How does a protein take hold of a surface that is partly oily and partly charged? The target, a beta/gamma crystallin from Actinomycetes (possibly a single domain of it), offers strands rich in valine and isoleucine, bordered by loops bearing glutamate and arginine. A nanobody must cover the nonpolar side chains without stranding polar groups away from water. Every structure and binding outcome here is a computer prediction, not a measurement.

Target: MRRPTTVLAALATGAALTLTAATPAAAAQGTLGVSGNEYTDPSQGCYNGLFRPLVVVNHTDTPVIVYDDDNCHSEVVGIVEPGQSQAFEFGNSVLVPR

Starting nanobody: QVQLQESGGGLVQSGGSLRLSCAASRNILSLNEVGWYRQAPGNQRELVASITRGGILSYVDSVKGRFTISRDIAENTVYLQMNSLNPEDTAVYYCKGWEVVDESLYQYWGKGTQVTVSS

Structure prediction before any mutation:
Amino acid sequence: MRRPTTVLAALATGAALTLTAATPAAAAQGTLGVSGNEYTDPSQGCYNGLFRPLVVVNHTDTPVIVYDDDNCHSEVVGIVEPGQSQAFEFGNSVLVPR
Amino acid sequence: QVQLQESGGGLVQSGGSLRLSCAASRNILSLNEVGWYRQAPGNQRELVASITRGGILSYVDSVKGRFTISRDIAENTVYLQMNSLNPEDTAVYYCKGWEVVDESLYQYWGKGTQVTVSS
Repeated sequence: MRRPTTVLAALATGAALTLTAATPAAAAQGTLGVSGNEYTDPSQGCYNGLFRPLVVVNHTDTPVIVYDDDNCHSEVVGIVEPGQSQAFEFGNSVLVPR
Repeated sequence: QVQLQESGGGLVQSGGSLRLSCAASRNILSLNEVGWYRQAPGNQRELVASITRGGILSYVDSVKGRFTISRDIAENTVYLQMNSLNPEDTAVYYCKGWEVVDESLYQYWGKGTQVTVSS
């Protein structure tokens, strides 16, 4: 009857720990530049560029993928490895992968 | 899973040529890009040349005009023709393929093949 397991335990531990494990976010650590915009510790997701050539500066610890259309749609045009920078004549968006 | 196997490395004199091959266990057009990387002792692994699924080629400046990446889709093989080799090209050359599935990146590396260019 008394559920000693009670609510307390479930609250204190599960909520905070498990939910924060759910993706905060930092899919990459470091800075990612996309068309002059800079993102610190960018979350997994797609980053649209403002103009071409798309300049990607990858000072993060993960590779990022460059697409030829917005919202990481259509064709992949390349990858920028950690510590590298590259300009893409036909790049439009950058994926920070999961 | 994809296995990549390099071949064609060896010892060659300065000014010589080698052709590296990277055989894939799966259709290479299923990968977003296949490329060659190299690592000399004491250095970080660096991109040398790559070809995307759509046929876009990339080269590091130090090999432009000397190296040519190509592929044979029917044979599931990517090639690196290396001409006018010099001692600075000495390194282990690795084939790398990668693909994005559901926004996850999967990377596949070969075991590498040694290229040694003597003076």

Numbering runs sequentially along each chain, not by an antibody scheme. Substituted residues belong to the binder, and the partners they touch belong to the target. Each mutant is compared with the parent, the best design so far.

## Tyrosine in CDR1

Problem: Does E33Y sacrifice predicted binding strength?

Solution: Yes, it does. Glu33 only grazes Gly78 and Ile79, whereas tyrosine packs against both. However, the binder's Trp98 trades Ile65, Val76 and Gly78 for Pro63 and Glu81, so the two rings may compete for room.

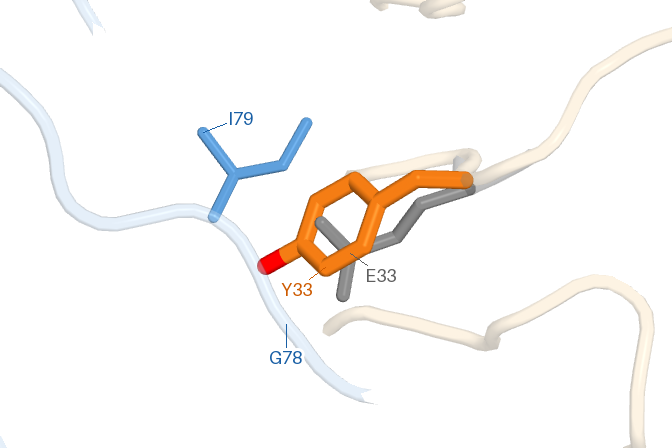
E33Y beside the target's Gly78 and Ile79, with the old side chain gray, the new one orange and target residues blue. Each close-up shows one of several predicted models, with close polar atoms joined by dashes; the text counts only contacts that most of the models share.

## Asparagine and glycine

Problem: Do S58N and E103G together tend to improve or spoil predicted binding?

Solution: They improve it. In CDR2, Ser58 has no steady partner, but asparagine hydrogen-bonds to Gln86 and the Val77 backbone. In CDR3, Gly103 gives up glutamate's contacts with Gln44 and Leu95 and its salt bridge to Arg98, keeping the backbone bond to Arg98. Neither substitution can take sole credit. This mutant becomes the parent.

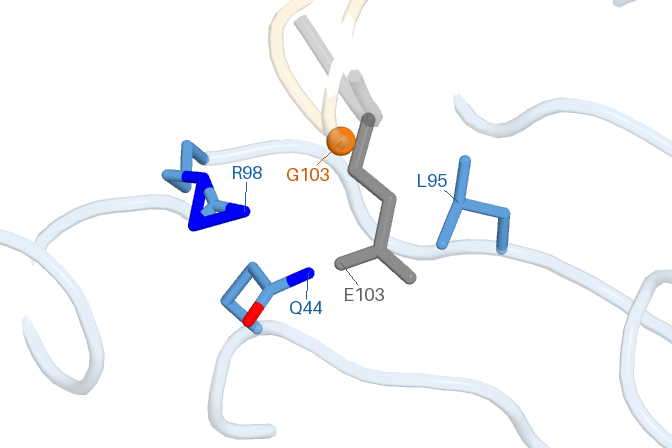
E103G with the target's Gln44, Leu95 and Arg98.

## Two changes in CDR2

Problem: Do G54Y and I56T push predicted affinity up or down?

Solution: Far down. Tyr54 packs against and hydrogen-bonds to Glu75, which glycine hardly reaches. But Thr56 loses isoleucine's hold on Val77, and the binder's Thr52 lets go too. Uncovering that valine may outweigh the new bond.

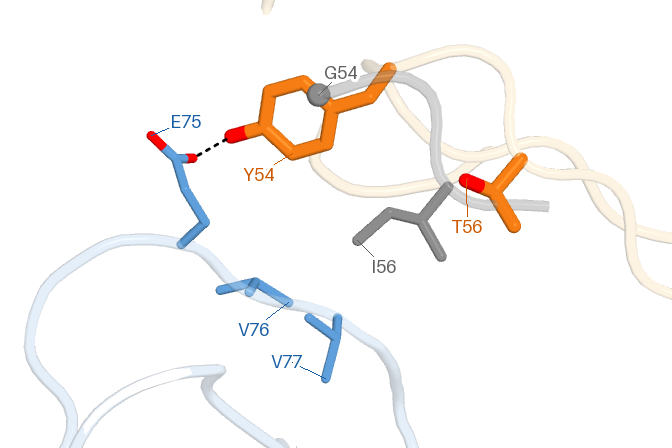
G54Y and I56T near the target's Glu75, Val76 and Val77.

## Alanine in CDR3

Problem: Is W98A expected to improve, impair or maintain binding?

Solution: It likely improves it. Tryptophan packs on Ile65, Val76 and Ile79, while alanine just brushes Ile79, onto which the binder's Glu33 now settles. The contacts alone do not explain the gain; perhaps the bulky ring keeps its neighbours from seating well. W98A joins the parent.

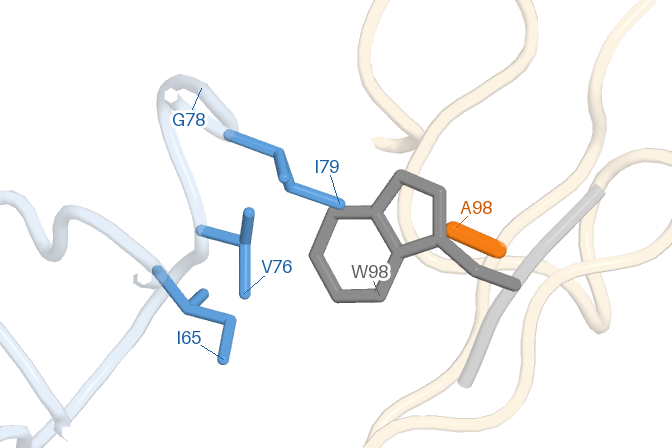
W98A facing the target's Ile65, Val76, Gly78 and Ile79.

## Tryptophan and leucine

Problem: Do E33W and S104L make the modelled binder stick better?

Solution: No, it sticks less well. Trp33 covers Gly78 as well as Ile79, and Leu104 packs on Arg98, which serine scarcely touches. Yet the binder's Asn58 loses its bond to the Val77 backbone, a possible price of the added bulk.

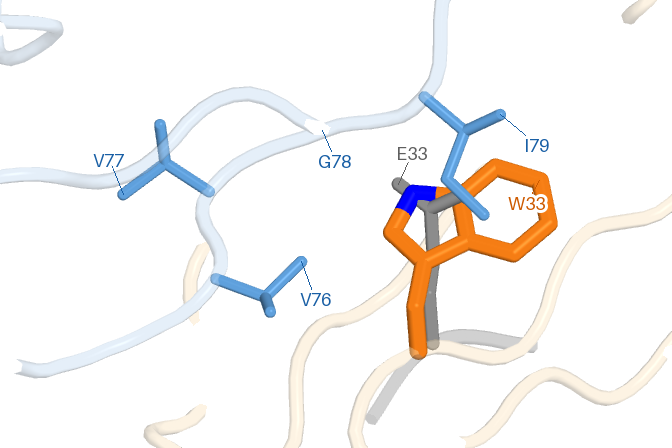
E33W against the target's Val76, Val77, Gly78 and Ile79.

## Glutamate and tyrosine

Problem: Could I56E and V100Y cost the binder some of its predicted grip?

Solution: Yes, a great deal. Glu56 still touches Val77, and Tyr100 extends valine's Ile65 contact to Leu95 and Pro97. Nothing visibly breaks, but a charge against a nonpolar side chain, or an oversized ring, could be responsible.

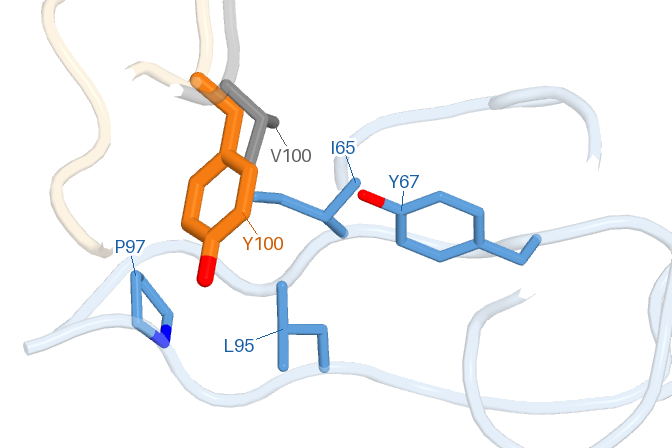
V100Y among the target's Ile65, Tyr67, Leu95 and Pro97.

## Phenylalanine in CDR2

Problem: Is predicted strength sacrificed by I56F?

Solution: No, it is about preserved. Phenylalanine keeps isoleucine's packing on Val77 and also reaches Phe90. Covering the valine with a nonpolar group appears sufficient. The parent keeps Ile56.

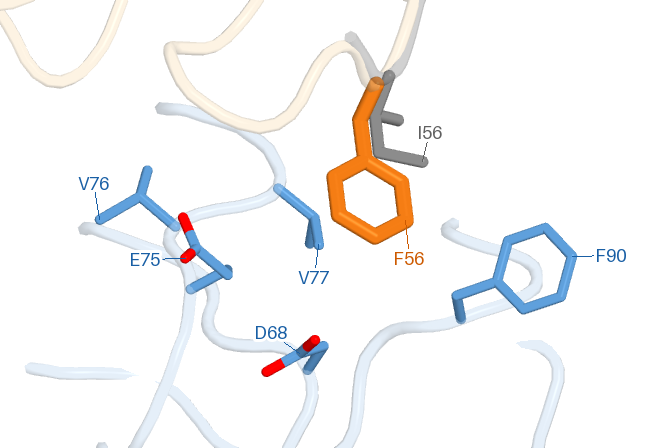
I56F near the target's Val76, Val77 and Phe90.

## Tryptophan in CDR2

Problem: Would N58W tend to improve or spoil modelled binding?

Solution: It tends to spoil it. Tryptophan lies against Gln86 but forfeits asparagine's hydrogen bonds to that residue and the Val77 backbone. This lone substitution suggests that a small amide, able to donate and accept, suits this spot better than a ring.

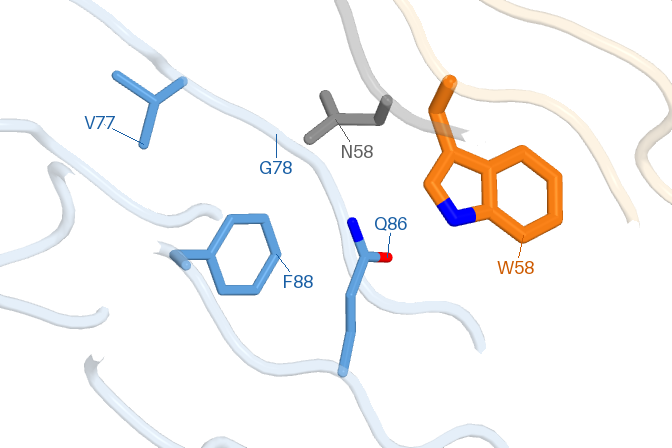
N58W beside the target's Val77, Gln86 and Phe88.

## Glutamine in CDR1

Problem: Which way does E33Q move computed affinity?

Solution: Down. Glutamine keeps the Ile79 packing and, being a donor, adds a bond to that residue's backbone. But the pose shifts toward Gln84 and Gln86, and the binder's Thr52, Ile56 and Asn58 all release Val77. The new bond seems to come with a poorer seating.

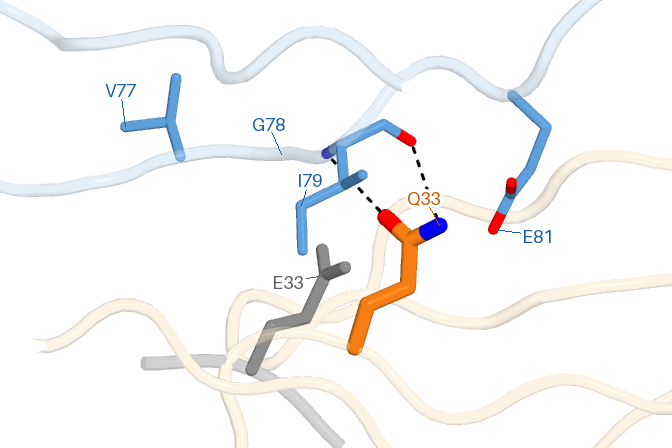
E33Q with the target's Val77, Gly78, Ile79 and Glu81.

## One carbon fewer, one more

Problem: Should we expect E33D with N58Q to improve, impair or maintain binding?

Solution: It likely impairs it severely. In a shifted pose, Asp33 leaves Ile79 for Glu89, bonding to its backbone, and Gln58 replaces both asparagine bonds with packing on Val77 and Phe90. The functional groups are unchanged, so reach probably matters at one position or both.

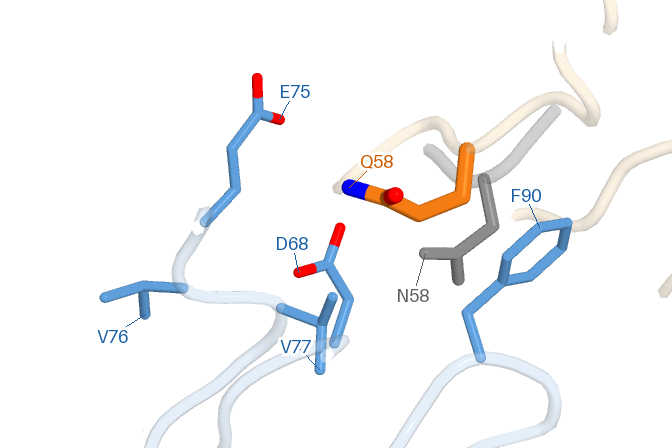
N58Q near the target's Val76, Val77 and Phe90, with the old binder laid onto the new pose.

## Methionine and phenylalanine

Problem: Is the binder predicted to stick better with I56M and V100F?

Solution: No, far worse. Met56 adds Phe90 to the Val77 contact, and Phe100 adds Leu95 to Ile65. Since Phe56 makes the same contacts harmlessly, suspicion falls on the ring at 100, though it is never tested alone.

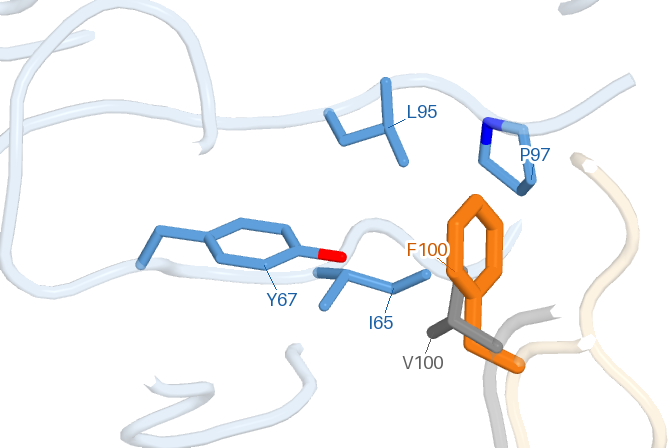
V100F among the target's Ile65, Tyr67, Leu95 and Pro97.

## Methionine and tryptophan

Problem: Might T52M and Q107W loosen the modelled grip?

Solution: Yes, it loosens. Met52 spreads from Val77 onto Val76 and Gly78, while Trp107, in CDR3, loses glutamine's hydrogen bond to Glu81. As the pose shifts, the binder's Arg53 gains a salt bridge to Glu75, but its Tyr37 leaves Glu81 and its Asn58 releases the Val77 backbone. The losses apparently dominate.

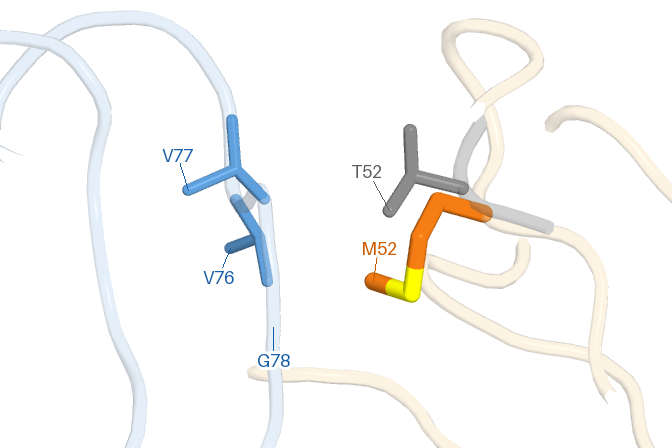
T52M over the target's Val76, Val77 and Gly78.

## Arginine and alanine

Problem: Do E33R and G103A sacrifice computed strength?

Solution: Yes, heavily. No reliable pose emerges, so the fate of the parent's Ile79 packing and Arg98 backbone bond is unknown. Reversing a charge beside nonpolar Ile79 is the more drastic change, but blame is only a guess.

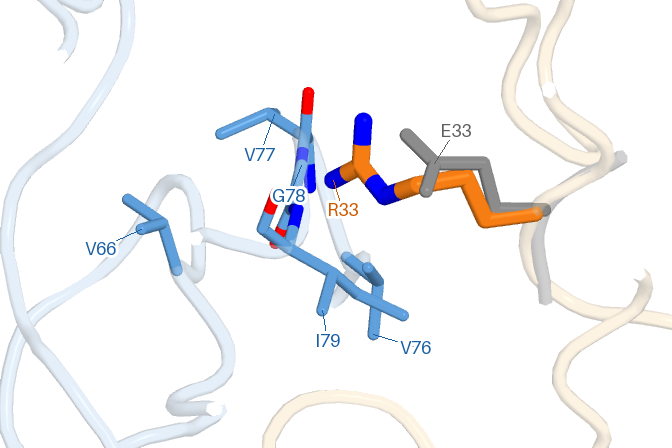
E33R near the target's Val77, Gly78 and Ile79, with the mutant laid onto the earlier design's pose.

## Asparagine and arginine

Problem: Do E33N and S104R tend to help or spoil predicted binding?

Solution: They spoil it badly. Asn33 packs on Ile79 and bonds to its backbone, as glutamine does, and again the pose shifts and CDR2 releases Val77. Arg104 finds no steady partner where serine skims Pro97 and Arg98, and may be repelled by that arginine.

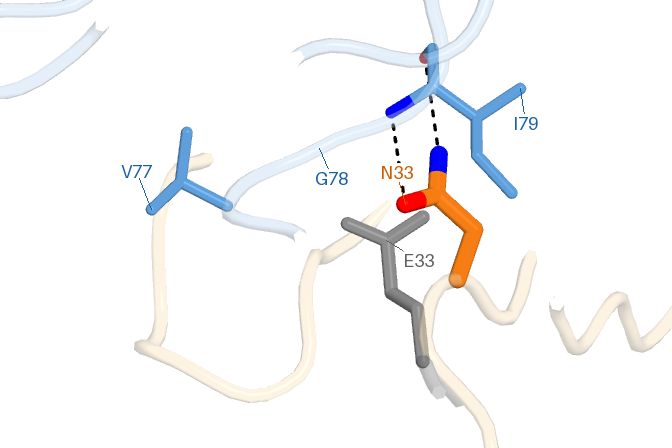
E33N alongside the target's Val77, Gly78 and Ile79.

## Two changes in CDR3

Problem: Do V100T and L105W send modelled affinity up or down?

Solution: Sharply down, with no dependable pose to inspect. In the parent, Val100 rests on Ile65, and Leu105 on Pro63, Ile65 and Pro97. A hydroxyl may be too polar for this patch, or tryptophan too large.

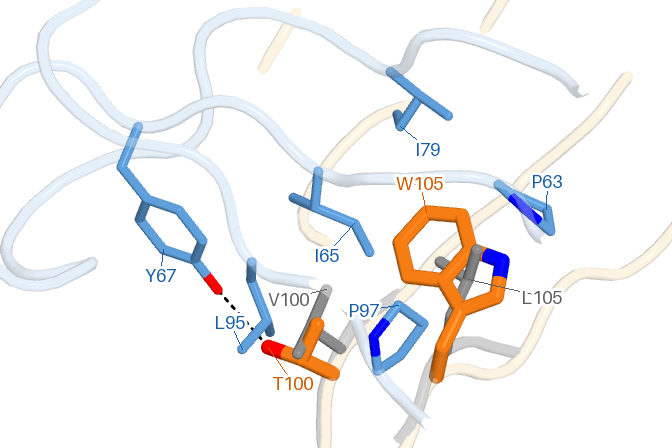
V100T and L105W around the target's Pro63, Ile65, Leu95 and Pro97.

## Tyrosine in CDR3

Problem: What is your estimate for G103Y: binding improved, impaired or maintained?

Solution: Likely maintained. Tyrosine keeps glycine's backbone bond to Arg98 and packs on Leu95 and Arg98, while the binder's Asp102 gains a salt bridge to that arginine. There seems to be room here, but little reward for filling it. Gly103 stays.

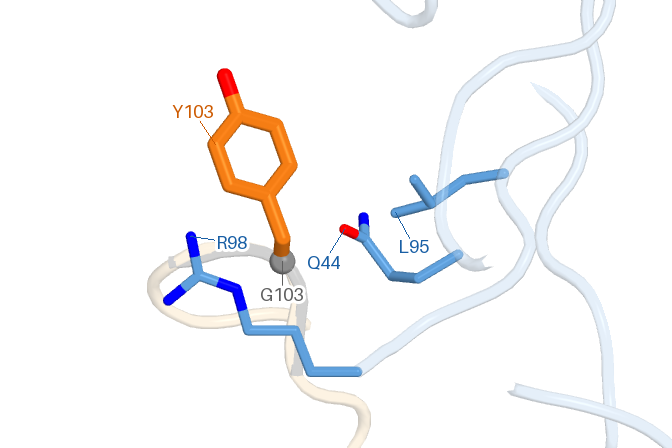
G103Y with the target's Gln44, Leu95 and Arg98.

## Proline and threonine

Problem: Do E33P and G103T make the binder stick better in the prediction?

Solution: No, binding worsens. Pro33 still packs on Ile79 and Thr103 retains the backbone bond to Arg98, but the binder's Asp102 loses its own bond there. Proline and threonine both restrict backbone shape, so either might disturb its loop.

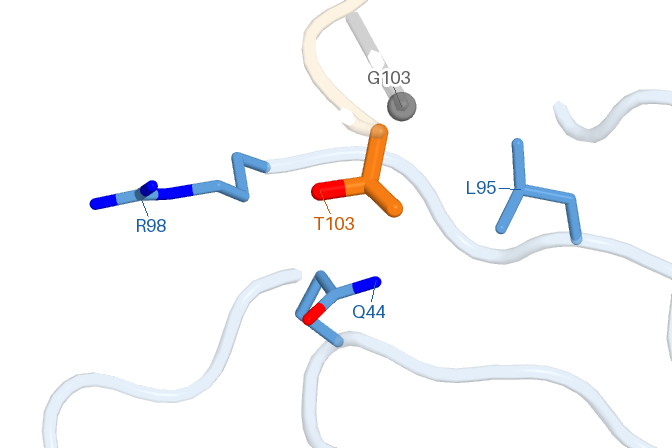
G103T beside the target's Gln44, Leu95 and Arg98.

## What the target asks of a binder

The best design carries S58N, W98A and E103G, and is predicted to bind far better than the starting nanobody.

Best design: QVQLQESGGGLVQSGGSLRLSCAASRNILSLNEVGWYRQAPGNQRELVASITRGGILNYVDSVKGRFTISRDIAENTVYLQMNSLNPEDTAVYYCKGAEVVDGSLYQYWGKGTQVTVSS

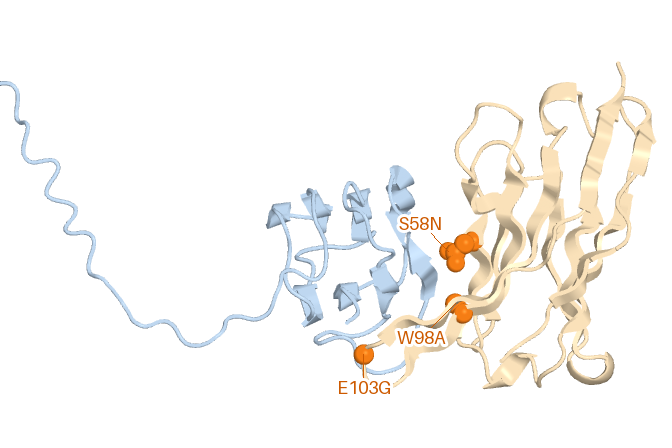
The whole final complex, with the target pale blue, the binder pale orange and side chains that differ from the start as orange spheres.

The predictions favor a binder that surrounds the target's Val77, using Thr52, a nonpolar residue at 56 (isoleucine or phenylalanine), and Asn58 bonded to its backbone and to Gln86. They favor keeping the binder's Val100 and Leu105 on the patch around Ile65, and its Tyr37, Lys96 and Gln107 around Glu81. The target's Arg98 is held through backbone bonds from binder positions 102 and 103, the latter accepting glycine or tyrosine.

At binder position 98, the predictions prefer alanine to tryptophan. At 33 they prefer glutamate against Ile79, since every mutant replacing it fares worse, though most carry a second substitution. They argue against pulling CDR2 off Val77 and, less certainly, against rings at 100 or polar residues at 56. Above all, they discourage adding bulk simply to touch more of the target.